Interviewer: The target is a putative sterol carrier protein from Cytophagales: MSLESFTERVKKVVGTDSGLGKSVKFDLKGEGVVFVDATQVPNVISHEDKEADCTVKISEENANKMIDGDLNLMAAYMTGKVKVNGDMEMAMKVVQLIARRVKEGNI

The starting nanobody, numbered sequentially, is: EVQLVESGGGLVQPGGSLRLSCAASGFQFVEQVGGWFRQAPGQEREFVALIFVWAADHDYEDSAKGRFTISRDNAKNTVYLQMNSLKPEDTGVYFCAALRGQGHGWSEAIYWGQGTQVTVSS

Modelled complex:
Amino acid sequence: MSLESFTERVKKVVGTDSGLGKSVKFDLKGEGVVFVDATQVPNVISHEDKEADCTVKISEENANKMIDGDLNLMAAYMTGKVKVNGDMEMAMKVVQLIARRVKEGNI
Amino acid sequence: EVQLVESGGGLVQPGGSLRLSCAASGFQFVEQVGGWFRQAPGQEREFVALIFVWAADHDYEDSAKGRFTISRDNAKNTVYLQMNSLKPEDTGVYFCAALRGQGHGWSEAIYWGQGTQVTVSS
Repeated sequence: MSLESFTERVKKVVGTDSGLGKSVKFDLKGEGVVFVDATQVPNVISHEDKEADCTVKISEENANKMIDGDLNLMAAYMTGKVKVNGDMEMAMKVVQLIARRVKEGNI
Repeated sequence: EVQLVESGGGLVQPGGSLRLSCAASGFQFVEQVGGWFRQAPGQEREFVALIFVWAADHDYEDSAKGRFTISRDNAKNTVYLQMNSLKPEDTGVYFCAALRGQGHGWSEAIYWGQGTQVTVSS
């Protein structure tokens, strides 16, 4: 699955107001970046590689598993499948929100 | 030096129960993330349960929900896994894990115990 595909999934579930109040960056390891600025309403999503409150470095394969609810973020961090810098609690909240909405919307 | 020592494994029949213990030294579970992973022969080590310092909540792998309970005894610096309604697919080596996270980031240390064998068989 491509950067564009992952970005579209994130856009659909984050919506216009996620209630998160912080920024989260998904670094897909050479595939590009998905930057979610949830400090604004509507939320701003871009591919700009700038500093965020939390950065999640993860392969595209594992990112999709995580969004599907098939990969727990903290467990992935502890087994070396993902690297996290910044606010881990915020990252967990974002991933849990995305996974829940994907299940509900069959996205 | 951080050490994690698992105990409580053994042979049990399907439907039985076991309580695993993980005692820590050089590390305090009350301030960190603690958890359990398991590994069946020929498989990758898989997530079973986690307990978090920043929340009273616990997180479980889907097949463990409703059957397993993770808990912490701060006075004994020990994390437990109560396993009920055990099934043959629960068979494997159970590893205690700890994440020392004084801050968030790439440099946080992850520690593993030696493992305790759980066998669920008729």

All structures and binding outcomes here are computed, not measured.

How would the binder substitutions D59I and A98D change the interaction?

Designer: They would greatly weaken predicted binding. Binder Asp59 hydrogen-bonds to target Asn72, which an isoleucine side chain cannot do, and A98D puts a charge near target Met78. No reliable pose emerges, so either could be responsible.

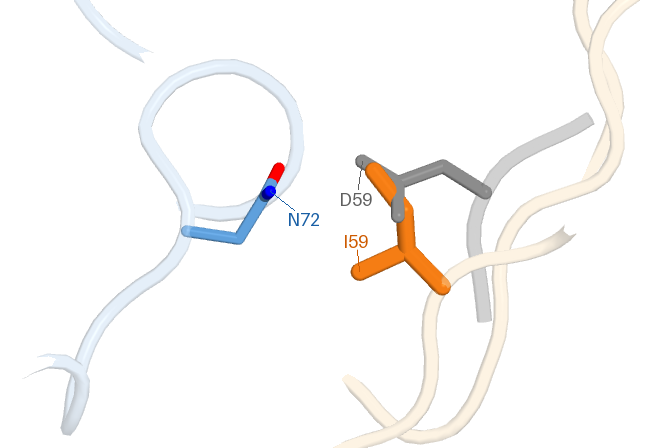
D59I beside target Asn72, with the old side chain gray, the new one orange and target residues blue. Only one of the repeated predictions is pictured each time, with dashes for its possible hydrogen bonds; some don't hold up in repeat predictions, and the text doesn't count them.

Interviewer: Your verdict on L99Y, G105I and I110F: tighter, looser or the same?

Designer: Much looser, by prediction. Binder Leu99 rests against target Met74 and Tyr77, and binder Ile110 against target Met78. Larger side chains may crowd this patch, though the mutant's placement is uncertain.

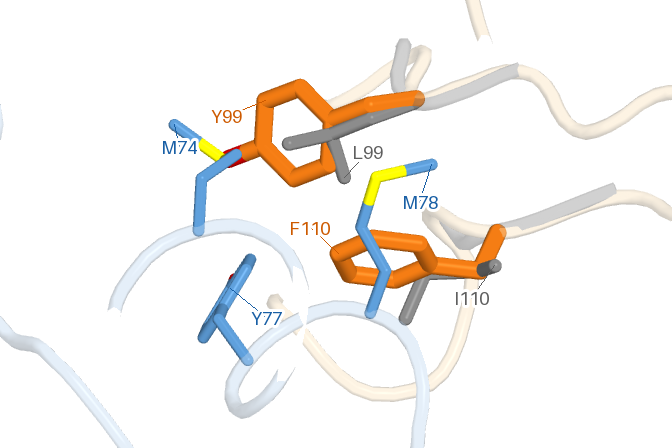
L99Y and I110F overlaid on the earlier pose, with target Met74, Tyr77 and Met78.

Interviewer: Tighter or looser after L50Y, A98K and G105F?

Designer: Far looser in the model, with no dependable pose. Binder Leu50 lies against target Met74 and Ala75, and added bulk or charge may suit that nonpolar helix poorly.

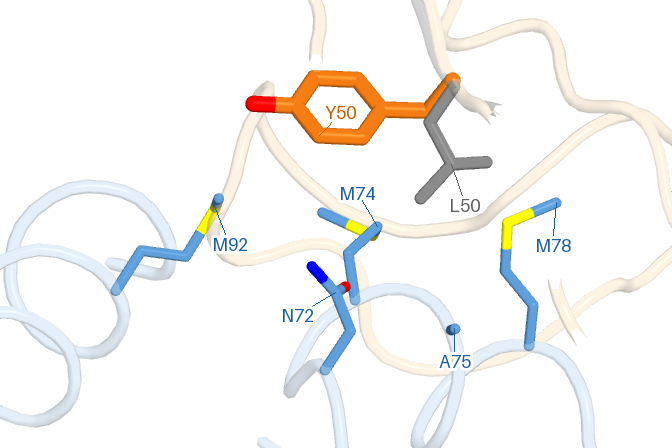
L50Y overlaid on the earlier pose, near target Met74 and Ala75.

Interviewer: Could A55T, H104R and G105L cost the binder some grip?

Designer: Yes, the predicted grip loosens. Binder Ala55 has no steady contact, while His104 and Gly105 in CDR3 only graze the target around Asn85. Losing glycine's flexibility might matter, but the pose is unresolved.

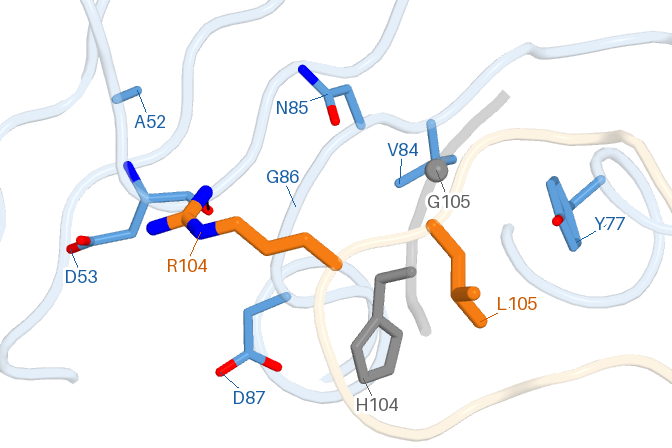
H104R and G105L near target Tyr77, Val84, Asn85 and Gly86.

Interviewer: Does the L50K, D59S, H104Y mutant gain or lose affinity?

Designer: It loses much of its predicted affinity. Lysine brings charge to a hydrophobic contact, and serine may fall short of target Asn72, though no trustworthy pose confirms either.

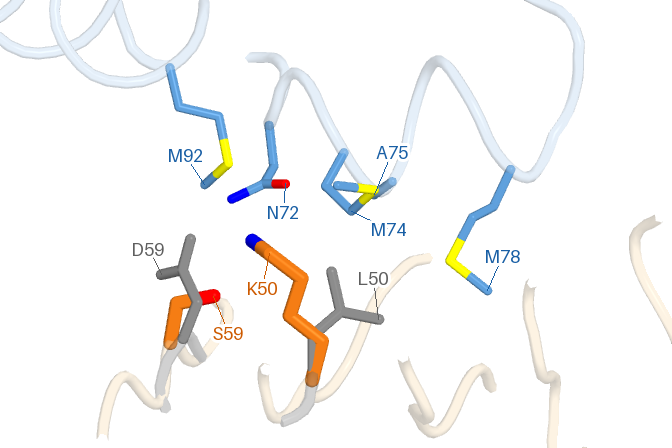
L50K and D59S overlaid on the earlier pose, near target Asn72, Met74 and Ala75.

Interviewer: Stronger or weaker with A98D and L99W?

Designer: Much weaker, as modelled, with no settled pose. Charge beside target Met78, or a bulky ring where leucine meets target Met74 and Tyr77, could disrupt packing.

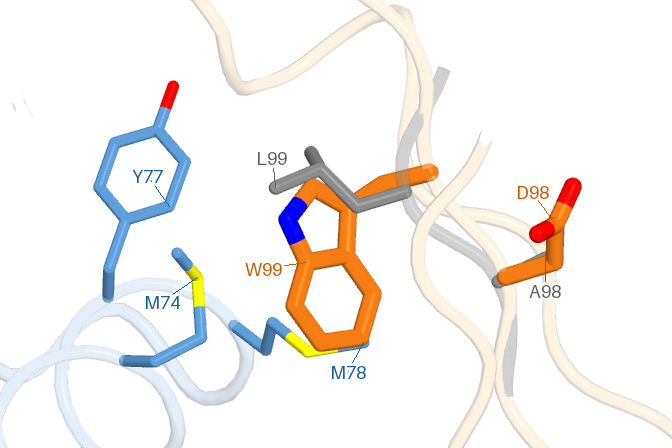
L99W and A98D overlaid on the earlier pose, with target Met74, Tyr77 and Met78.

Interviewer: How would W54N, L99M and H104L change the interaction?

Designer: They are predicted to weaken it. Trp54 in CDR2 covers target Met74, Met88, Glu89 and Met92. Small, polar asparagine probably cannot replace that surface, although the new arrangement is unclear.

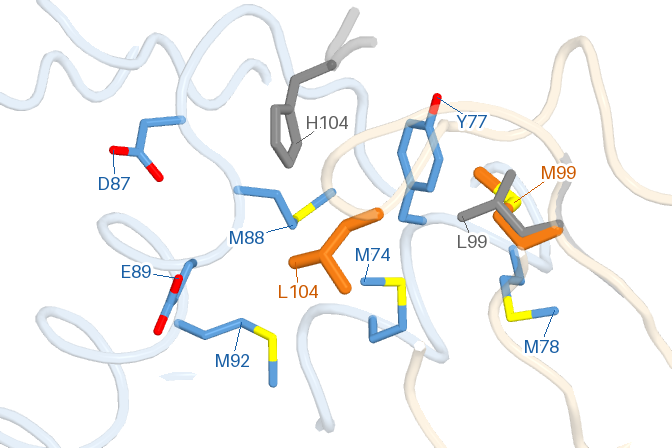
L99M and H104L overlaid on the earlier pose, near target Met74, Tyr77 and Met88.

Interviewer: Your verdict on H104D with E108M?

Designer: Far looser, by prediction. Binder His104 only brushes target Asn85 and Gly86, as binder Glu108 does target Tyr77. Such light contacts don't explain the loss, and no credible pose emerges.

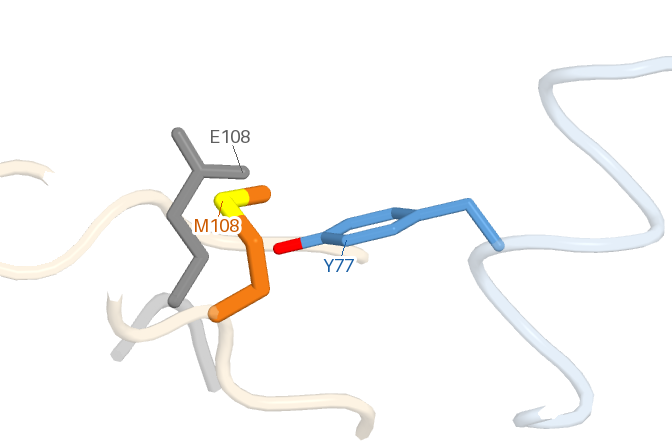
E108M overlaid on the earlier pose, beside target Tyr77.

Interviewer: Tighter or looser after E108W and I110T?

Designer: Tighter in the model, so this becomes the current lead. The pose shifts, and binder Trp108 nestles among target Met74, Tyr77, Val84, Met88 and Ala91. It hydrogen-bonds to the backbone of target Gly86, and through its own backbone to Tyr77. A large ring with a hydrogen-bond donor seems to suit this hydrophobic site, though the substitutions aren't separated. Binder Thr110 still meets target Met78, while binder Val33 and Trp54 lose their packing against target Met74.

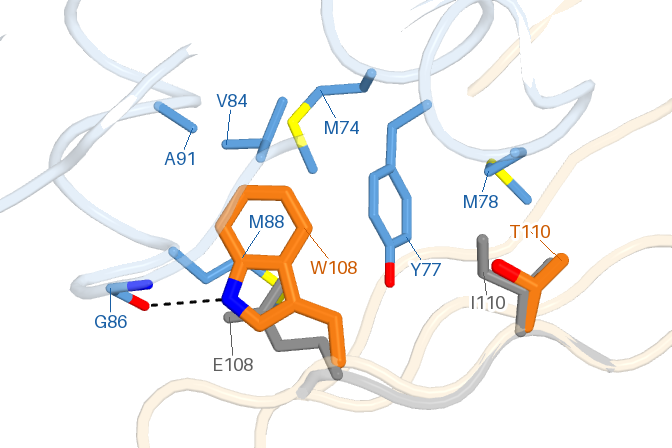
E108W and I110T with target Met74, Tyr77, Met78, Val84, Gly86, Met88 and Ala91.

Interviewer: Could V33I, F52Y and W106R cost some grip?

Designer: No, the predicted grip tightens, and all three carry forward. The larger Ile33 in CDR1 reaches target Met74 and Met92, and binder Tyr52, with its added hydroxyl, hydrogen-bonds to target Asn72. These gains may outweigh binder Arg106 merely grazing target Gly86, where tryptophan packed and hydrogen-bonded.

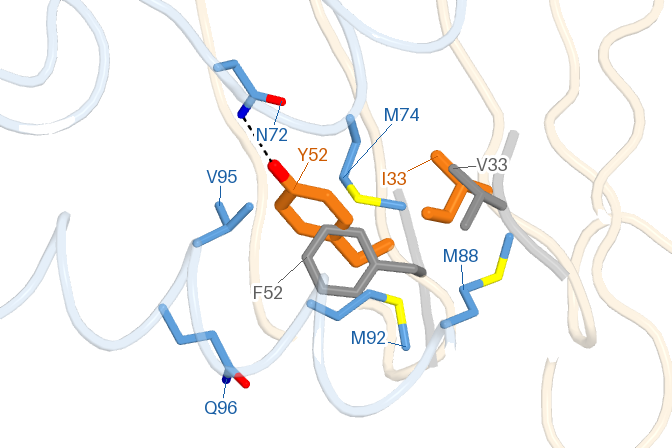
F52Y and V33I near target Asn72, Met74 and Met92.

Interviewer: Does the I33L, D59W, A97L mutant gain or lose affinity against the current lead?

Designer: It loses heavily in the prediction and cannot be placed reliably. Binder Asp59's bond to target Asn72 presumably goes, and the leucines may fit the target's methionines poorly.

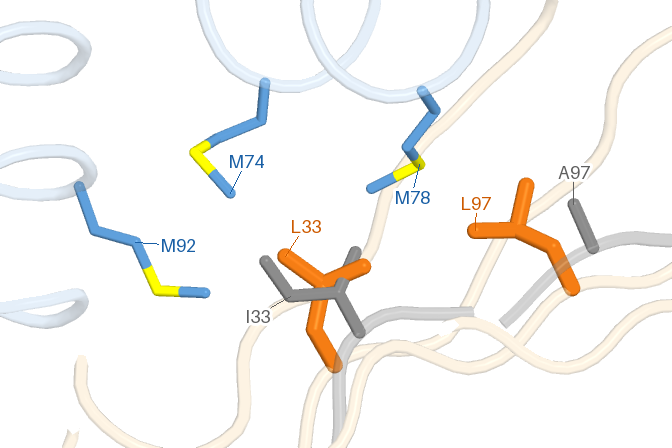
I33L and A97L with target Met74, Met78 and Met92.

Interviewer: Stronger or weaker with Y52R and A97M?

Designer: Much weaker, as computed. A flexible, charged chain replaces the tyrosine bonded to target Asn72, and methionine may crowd target Met78. Without a clear pose, both explanations are tentative.

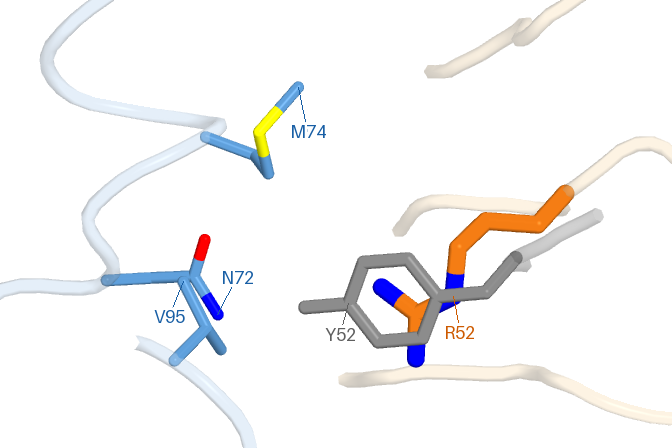
Y52R with target Asn72, Met74 and Val95.

Interviewer: How would D59T and G101V change the interaction?

Designer: They would weaken it, the model suggests. Binder Val101 gains packing against target Met88, but binder Thr59 loses the hydrogen bond to target Asn72, and binder Ile33 slips off target Met74 and Met92. The losses apparently dominate.

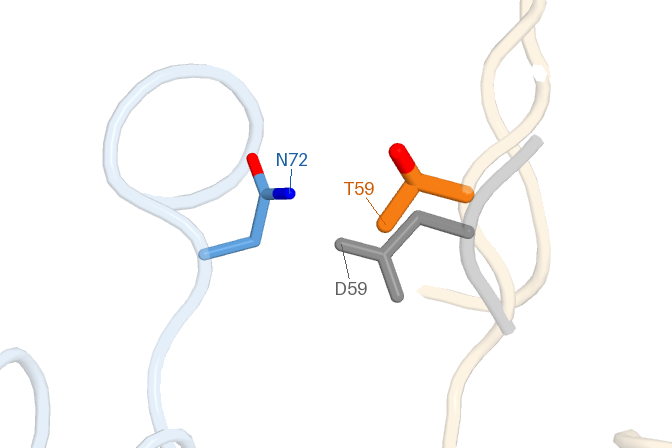
D59T beside target Asn72.

Interviewer: Your verdict on H104Y with W108I?

Designer: Much looser, by prediction. Binder Ile108 keeps target Tyr77 and Met88 but loses Met74, Val84, Ala91 and the Gly86 hydrogen bond. Binder position 104 has no steady contact either way, so the missing ring is the likelier cause.

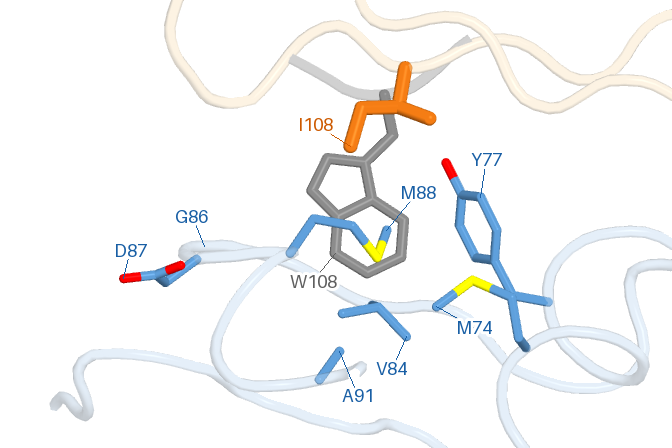
W108I near target Met74, Tyr77, Val84, Gly86, Met88 and Ala91.

Interviewer: Tighter or looser after Q32A, A56N and H58T?

Designer: Tighter in the model, making this the current lead. The contacts don't explain it: none of these CDR1 and CDR2 positions steadily touches the target, before or after. Binder Trp54 even loses target Met92, and binder Trp108 its backbone bond to target Tyr77.

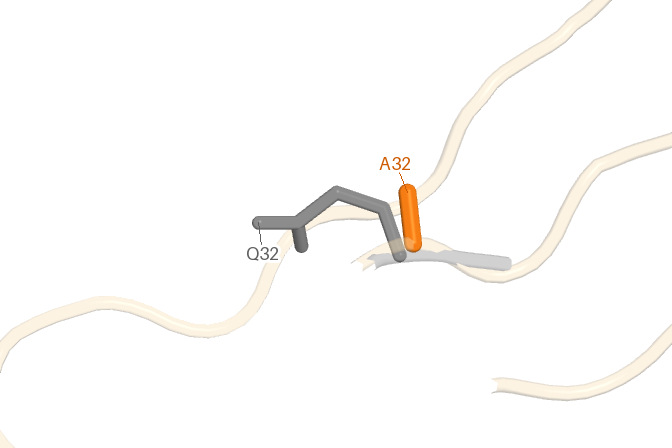
Q32A, with no target residue close enough to draw.

Interviewer: Could G34S and D57S cost some grip?

Designer: No, the predicted grip stays about the same, and the current lead stands. Binder position 34 still lacks steady contact, and 57 still just skims target Gln96.

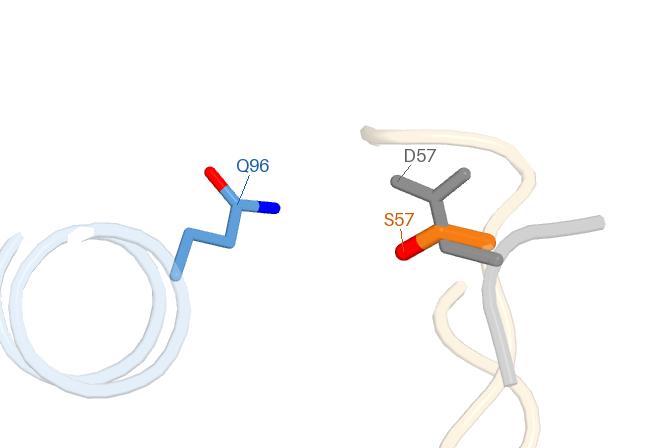
D57S beside target Gln96.

Interviewer: Does D57S with G103R gain or lose affinity?

Designer: It gains predicted affinity, and both are kept. Neither adds a contact itself, but binder Arg106 now forms a salt bridge with target Glu51 and hydrogen bonds to target Asn85 and the Ala52 backbone. Since D57S brings no gain alongside G34S, G103R may be repositioning CDR3, though it is never tested alone.

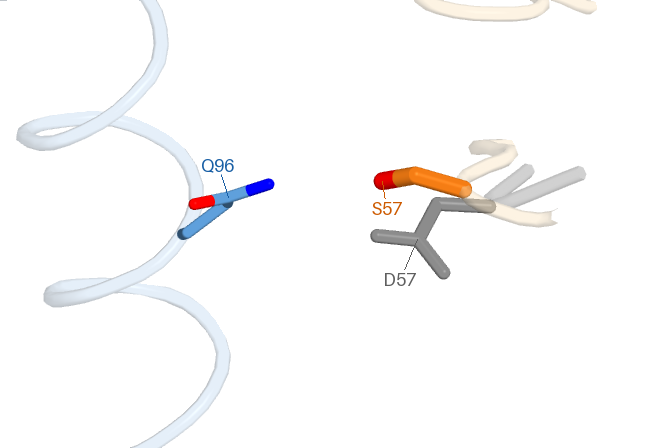
D57S beside target Gln96.

Interviewer: Stronger or weaker with Y52H and T110S?

Designer: Weaker, as modelled. Binder His52 keeps target Met92 but loses the bond to Asn72, and binder Ser110 hardly reaches target Met78. Both side chains may simply be too small.

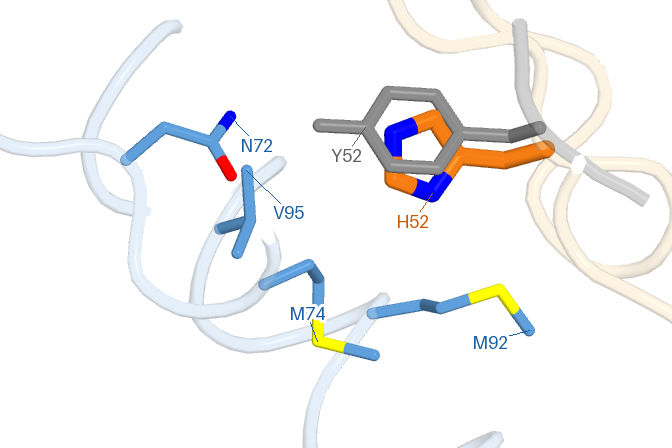
Y52H near target Asn72, Met74 and Met92.

Interviewer: How would D59Q and T110M change the interaction?

Designer: They are expected to weaken it. Binder Gln59 still hydrogen-bonds to target Asn72, and binder Met110 still lies against target Met78, so the contacts leave this unexplained.

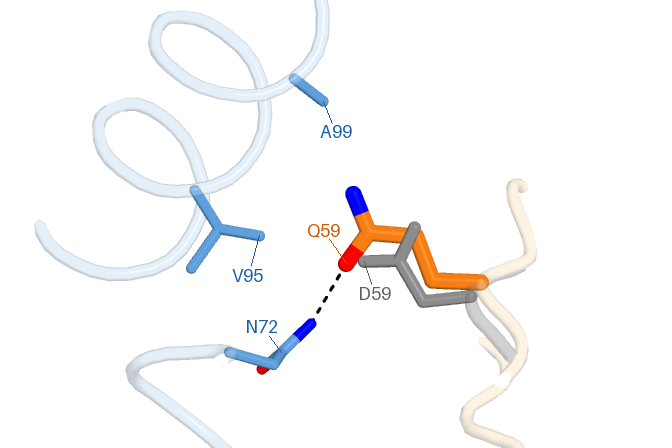
D59Q with target Asn72, Val95 and Ala99.

Interviewer: Which design is best overall?

Designer: The one carrying Q32A, V33I, F52Y, A56N, D57S, H58T, G103R, W106R, E108W and I110T, predicted to bind far better than the start, with a confidently modelled interface: EVQLVESGGGLVQPGGSLRLSCAASGFQFVEAIGGWFRQAPGQEREFVALIYVWANSTDYEDSAKGRFTISRDNAKNTVYLQMNSLKPEDTGVYFCAALRGQRHGRSWATYWGQGTQVTVSS

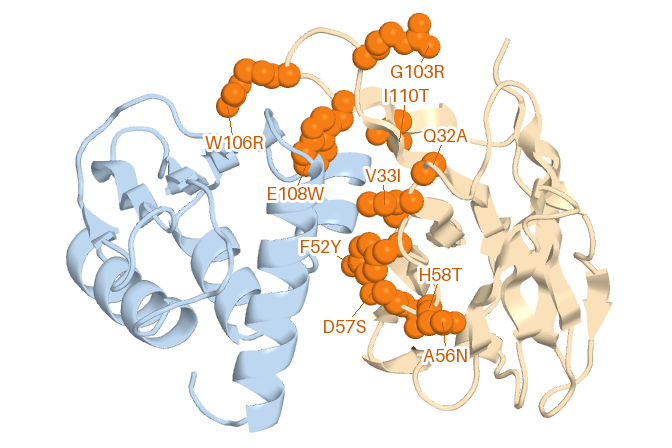
The final complex, with the target pale blue, the binder pale orange and changed side chains as orange spheres.

Interviewer: What does this target want from a binder?

Designer: The predictions favor hydrophobic cover for its methionine-rich helices, centred on binder Trp108 and Leu99 around target Met74, Tyr77 and Met88. Binder Ile33 covers target Met74 and Met92, while binder Phe37, Phe47, Leu50, Thr110 and Trp112 cover the patch around target Ala75 and Met78.

Around that core, they favor particular polar partners: binder Tyr52 and Asp59 for target Asn72, and binder Arg106 for target Glu51 and Asn85.

They disfavor mutants that shrink binder Trp108, replace Asp59, put aromatic rings at 50 or 99, add charge at 50 or 98, or enlarge Ala97 or Gly105. Those substitutions all come in combinations, so each individual warning is an inference.